The target is a rhodanese-related sulfurtransferase from Pseudomonas.

Target sequence: MTRLLAVLMMLSMGFPVMAQQVPETIAGASTINVLQARILYEQGAMFVDVRPLREWSWGHVQGAAHLDIDTRFAHLATADIARDTPLVVYCDNDFSQRSAEAVRKAVSWGYSQVYFFRSGYFAWQLLDFPLDKGESNDSQLYAMSYGFKRLTD

Starting minibinder: MELEFEVTDDLIEEMAKAIKESENKDEAMHRLNEILKRRWREQGVNAQFPSLSDDEKSEAAQAFERLLDYLYEEAKELAAQ

The predicted pose of the binder on its target:
């Protein structure tokens, strides 16, 4: 049984599948698509990957800070970085739990330019945008300026 | 835009096997993403990307996400058998 027409019809018509969710909005943040994320990337926005280490190691946005939502992300609450620093917060393709919670926390900590990159790493890699794999030397990022220089690697 | 992708029973079966072999949902979604990305490229969908506008590329990424979510549910149901 062939299901070819489902993908073509969705793309050609622009119809969401019935009962599909729309992008979630979060007060104090802007929800962005992958192209808007790429523009912010080129402008030097701080990409924040909130996934566990294993998912990070499988692949992540090149130059992102690895700040797992359950551990290191909380360091942003007291980080010595300007609160108007543009933050692009992302996860895999999990629209709801980790990145949405991270976005709400960043807004509550006074960050004024928080971008919810809901489609996350899966969309980034699909379009062959800059990525790295393996453990990041940026696990110690919170001590360093992010804007121009990643830790080596 | 015309992006054609064929969903076959063997694709669903491959994904169901990946779900069965995964320790949790996060690992399953990673494996399924890699499977779908490979099949997407094998069927020549990526070959159309140079002719797409930026808006069309964004729409293609959204379509991939929706298709992945759909295939996860189909494959999960099969894996439970």

Every verdict on binding here is computed from predicted structures, and nothing is measured.

## Positions 1 and 67

What does M1Y+L67F do to the starting design? The mutant is predicted to bind worse. Binder Met1, in a loop, has no lasting target contact, while Leu67 in helix 4 grazes the target's Val7. With both aromatic, the binder has no reliable placement, and neither replacement can be blamed alone.

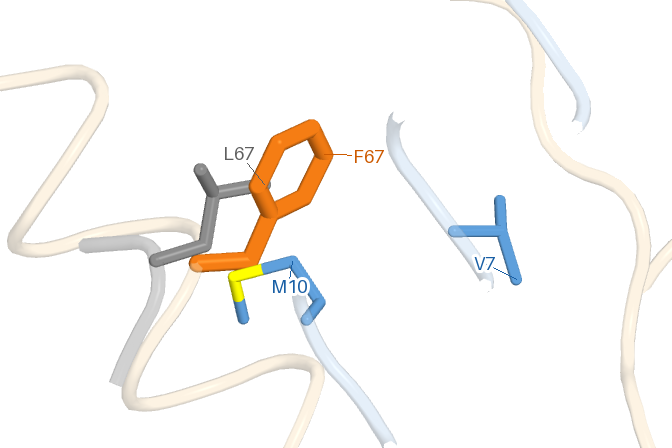
L67F near target Val7 and Met10, with the old side chain gray, the new one orange and target residues blue. Each close-up shows one of several predicted models, with close polar atoms joined by dashes; only those that persist from model to model count as bonds in the text.

## Positions 41 and 63

How does R41V+A63Q fare? Predicted binding is about the same, so the start remains the running best. In helix 2, valine gives up Arg41's faint contact with target Asp128. In helix 4, glutamine brushes target Leu11 much as alanine does.

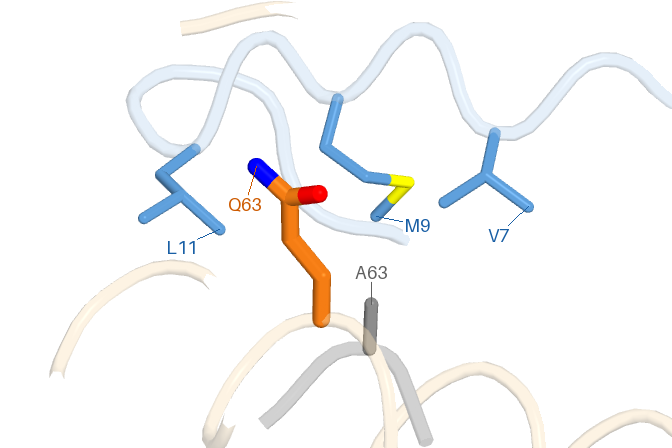
A63Q beside target Val7, Met9 and Leu11.

## Positions 27 and 54

What if E27L+D54S removes two negative charges? The result is a predicted loss. Binder Glu27 in helix 2 forms a salt bridge with target Arg54 and rests against Trp58, while binder Asp54 in helix 4 meets target Leu35. Leucine cannot keep that bridge, a plausible cost, but the mutant's placement is too uncertain to tell.

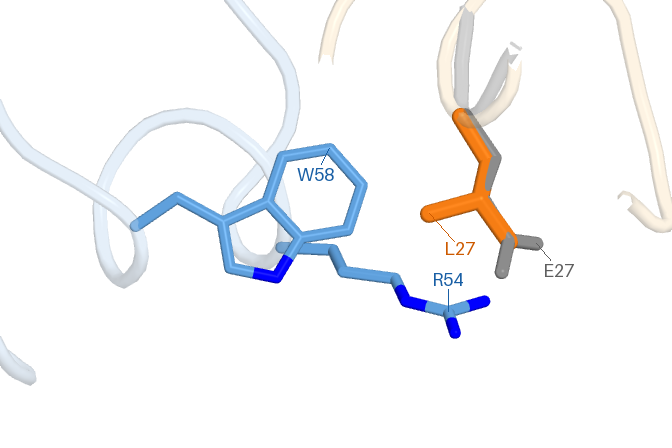
E27L, overlaid on the earlier pose, with target Arg54 and Trp58.

## Position 54

Does D54I suit this part of helix 4? It is predicted to be harmful. Isoleucine looks like a natural partner for target Leu35, which the binder's aspartate lies against, yet no dependable arrangement emerges. The contacts leave this unexplained.

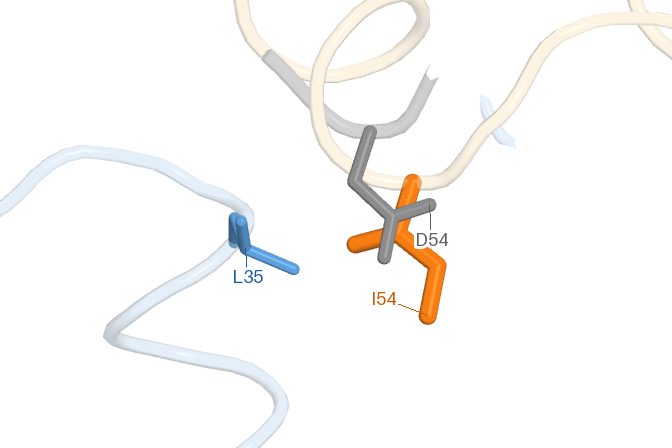
D54I next to target Leu35.

## Positions 30 and 70

What comes of H30R+Y70E? Predicted binding is weaker. Binder His30 in helix 2 leans on target Trp58, whereas Tyr70 in helix 4 has no consistent partner. Losing histidine's compact ring may matter, though the replacements come together and the mutant cannot be placed with confidence.

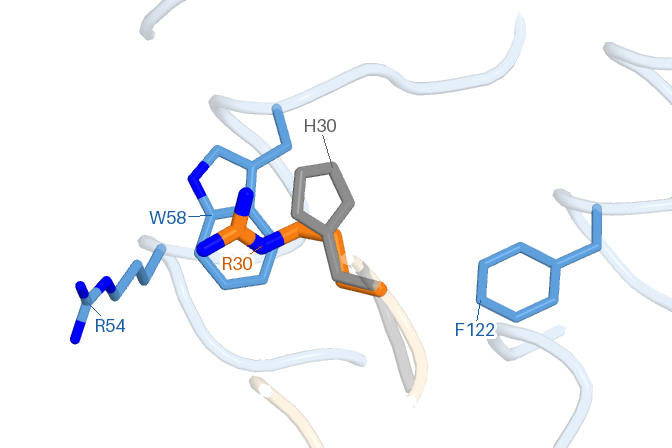
H30R, overlaid on the earlier pose, among target Arg54, Trp58 and Phe122.

## Position 26

Does D26S make a difference? It is predicted to be harmless, with no gain to carry forward. Binder Asp26 in helix 2 pairs with target Arg98 but also sits against the like-charged Glu55. Serine hydrogen-bonds to that glutamate instead, so lost attraction and relieved repulsion may cancel.

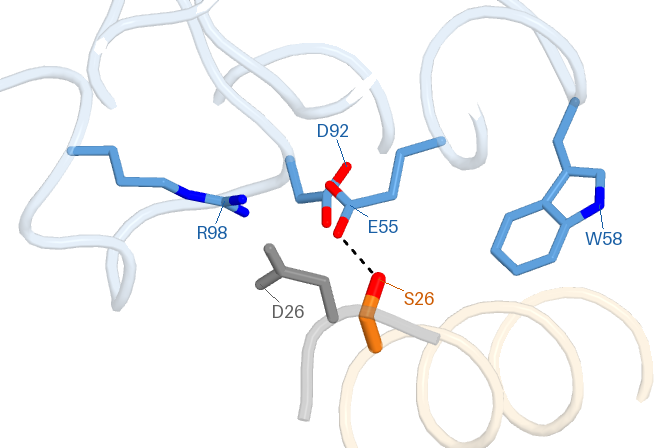
D26S amid target Glu55, Trp58, Asp92 and Arg98.

## Positions 2 and 58

What happens with E2S+S58Q? Predicted binding holds level, and the start stays the running best. Binder loop position 2 goes from skimming target Ser12 to resting on Leu8. In helix 4, glutamine only brushes target Asn33 and Leu35, losing serine's hydrogen bond to the former. The binder shifts, dropping its salt bridges to target Arg54 while gaining contacts with Phe122, Ala123 and Asp128, which may compensate.

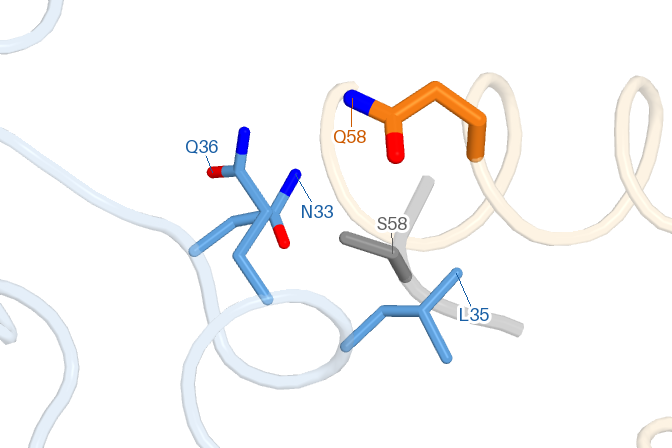
S58Q by target Asn33, Leu35 and Gln36, with the old binder overlaid on the new pose.

## Position 63

Does the extra bulk of A63L matter? It is predicted to be neutral and is not kept. Alanine in helix 4 scarcely reaches target Leu11, and leucine adds only a glancing touch on Phe15, probably burying little surface.

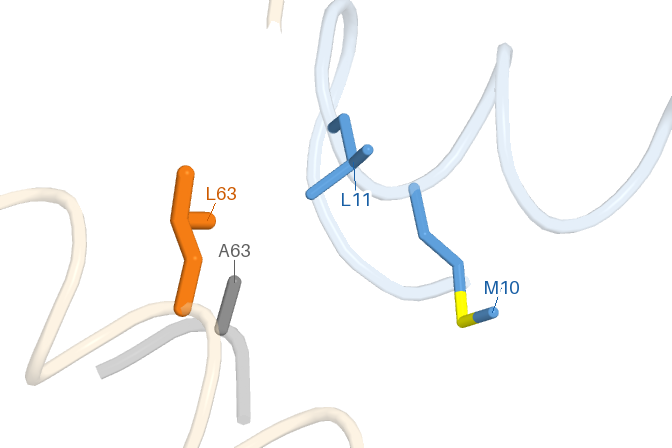
A63L near target Met10 and Leu11.

## Position 65

How does the binder take E65L? Predicted binding is far stronger, and this mutant becomes the running best. Glu65 in helix 4 lies against target Asn93 and Ser119. Leucine keeps both neighbors and also reaches target Phe122, so the likely benefit is a nonpolar side chain against an aromatic ring, where a charge is costly to bury. Elsewhere, binder Asp9 and Glu34 gain hydrogen bonds to target Met1 and Gln125, respectively.

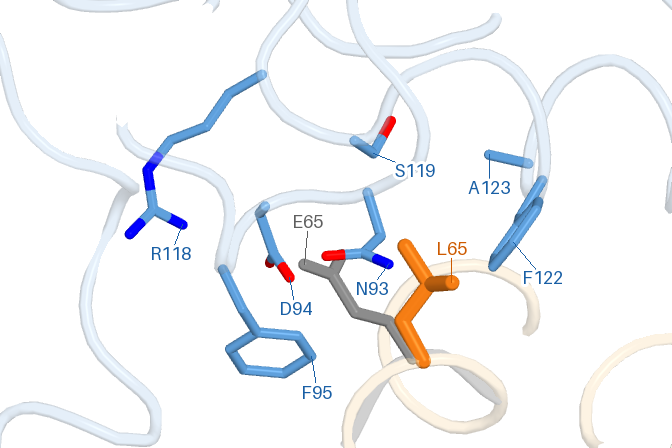
E65L with target residues including Asn93, Ser119 and Phe122.

## Position 61

What about A61V, one helical turn away? It is predicted to bind worse than the running best. Binder Ala61 nestles against target Ala123, and valine also meets Val34, Leu126 and Leu127. More contact need not mean a better fit: the branched side chain may crowd a snug spot, and valine is less suited to helices.

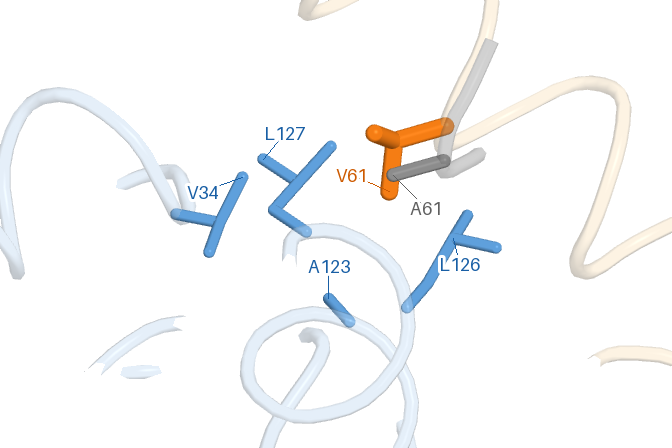
A61V facing target Val34, Ala123, Leu126 and Leu127.

## Position 24

What does adding a charge with N24D do? It brings a predicted gain and joins E65L in the running best. Binder Asn24, in the loop before helix 2, has no stable partner. Aspartate, nearly the same size, forms a salt bridge with target Arg54, the probable source of the gain.

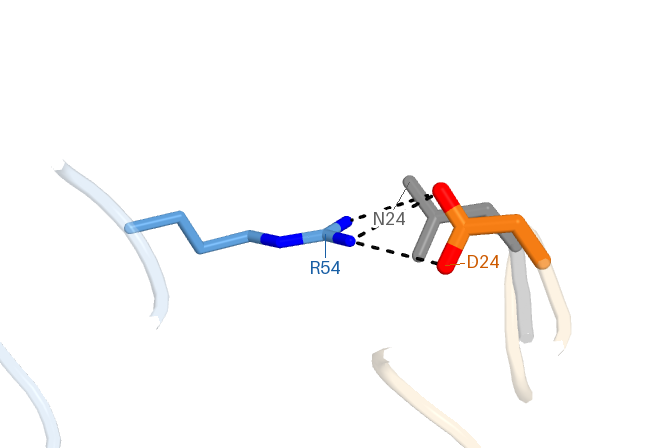
N24D beside target Arg54.

## Positions 6 and 63

Where does E6D+A63L land? Predicted binding is essentially unchanged, and neither replacement is kept. Shortening the binder's loop residue Glu6 removes faint contacts with target Arg3 and Leu4. Binder Ala63 now rests on target Leu11, a contact leucine loses. Both positions seem peripheral.

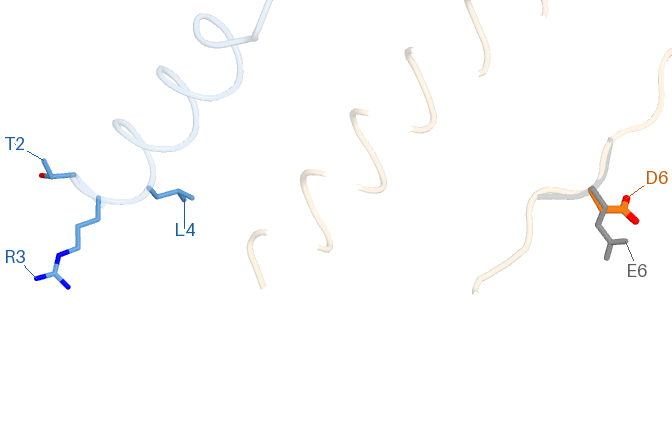
E6D near target Thr2, Arg3 and Leu4.

## Positions 4 and 60

How does E4L+A60R compare? This pair is predicted to be harmful. Binder loop position 4 trades a light touch on target Val7 for one on Met9, and position 60 in helix 4 grazes target Leu126 either way. Elsewhere, binder Trp40 and Phe49 come off Leu126, which may outweigh new contacts from binder Ala47 and Gln48. Neither replacement is tested alone.

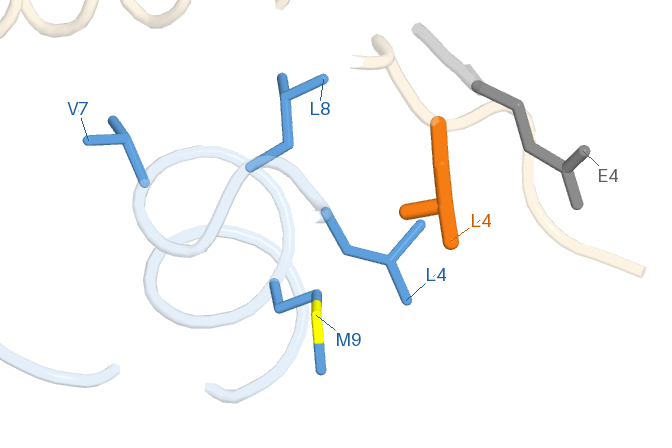
E4L alongside target Leu4, Val7, Leu8 and Met9.

## Position 30

What is the effect of H30L? The mutant is predicted to bind worse. Leucine keeps histidine's contact with target Trp58 and adds Glu55 and Phe122, but binder Asp26 and Glu27 lose their packing against target Glu55 and Trp58, respectively. A flat, polar ring may suit this partly charged patch better, consistent with the earlier arginine mutant.

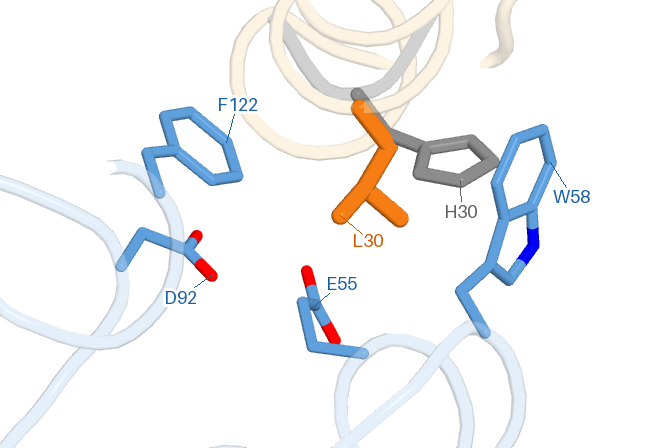
H30L among target Glu55, Trp58, Asp92 and Phe122.

## Positions 46 and 58

What follows from N46I+S58A? The pair is predicted to be helpful, and both enter the running best. Binder position 46 in helix 3 still skims target Leu126, and position 58 still sits against target Asn33. Binder Lys37 gains a salt bridge to target Asp128, while binder Glu34 loses its hydrogen bond to target Gln125. Alanine's preference for helices could contribute, but the credit cannot be divided.

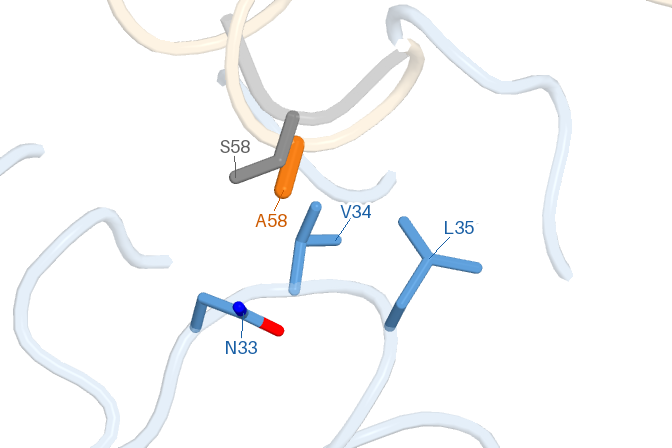
S58A by target Asn33, Val34 and Leu35.

## Position 9

Does reversing a charge with D9R matter? Predicted binding stays about the same, so the running best stands. Asp9 in helix 1 only brushes target Met1 and Arg3. Arginine settles against that methionine, but binder Tyr70 leaves target Phe15, perhaps an even trade.

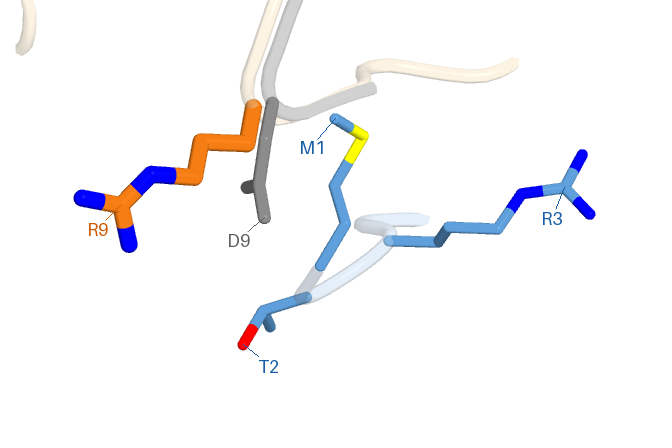
D9R near target Met1, Thr2 and Arg3.

## What this target wants

The best design overall carries N24D+N46I+S58A+E65L and is predicted to bind far better than the start.

Its sequence: MELEFEVTDDLIEEMAKAIKESEDKDEAMHRLNEILKRRWREQGVIAQFPSLSDDEKAEAAQAFLRLLDYLYEEAKELAAQ

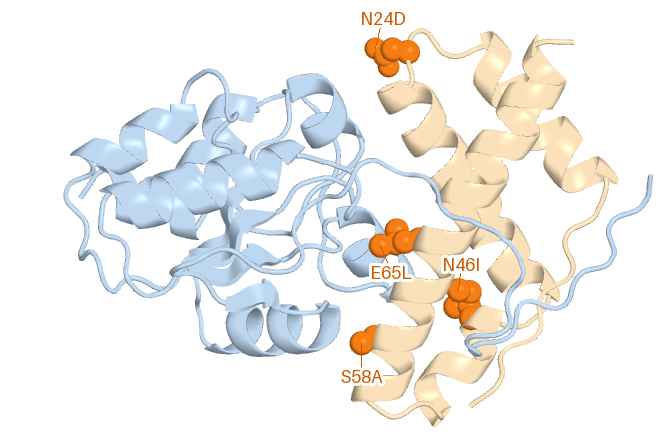
The final complex, with the target pale blue, the binder pale orange and side chains that differ from the start as orange spheres.

The predictions favor a nonpolar binder face over the target's Phe122, Ala123, Leu126 and Leu127. Leucine at binder position 65 gives the largest predicted gain, alongside Met29, Phe49, Phe64, Leu68 and a small Ala61. Ile46 and Ala58 are favored as a pair.

Around that core, they favor matched charges: binder Asp24 with target Arg54, and binder Lys37 and Arg41 with target Asp128, though Arg41 appears dispensable in the starting design. Binder His30 is preferred against target Trp58, and binder Phe5 and Val7 make backbone hydrogen bonds to the target's N-terminal stretch.

The predictions argue against glutamate at binder position 65, valine at 61, leucine at 30 and isoleucine at 54. Added hydrophobic bulk is expected to help only where it fits.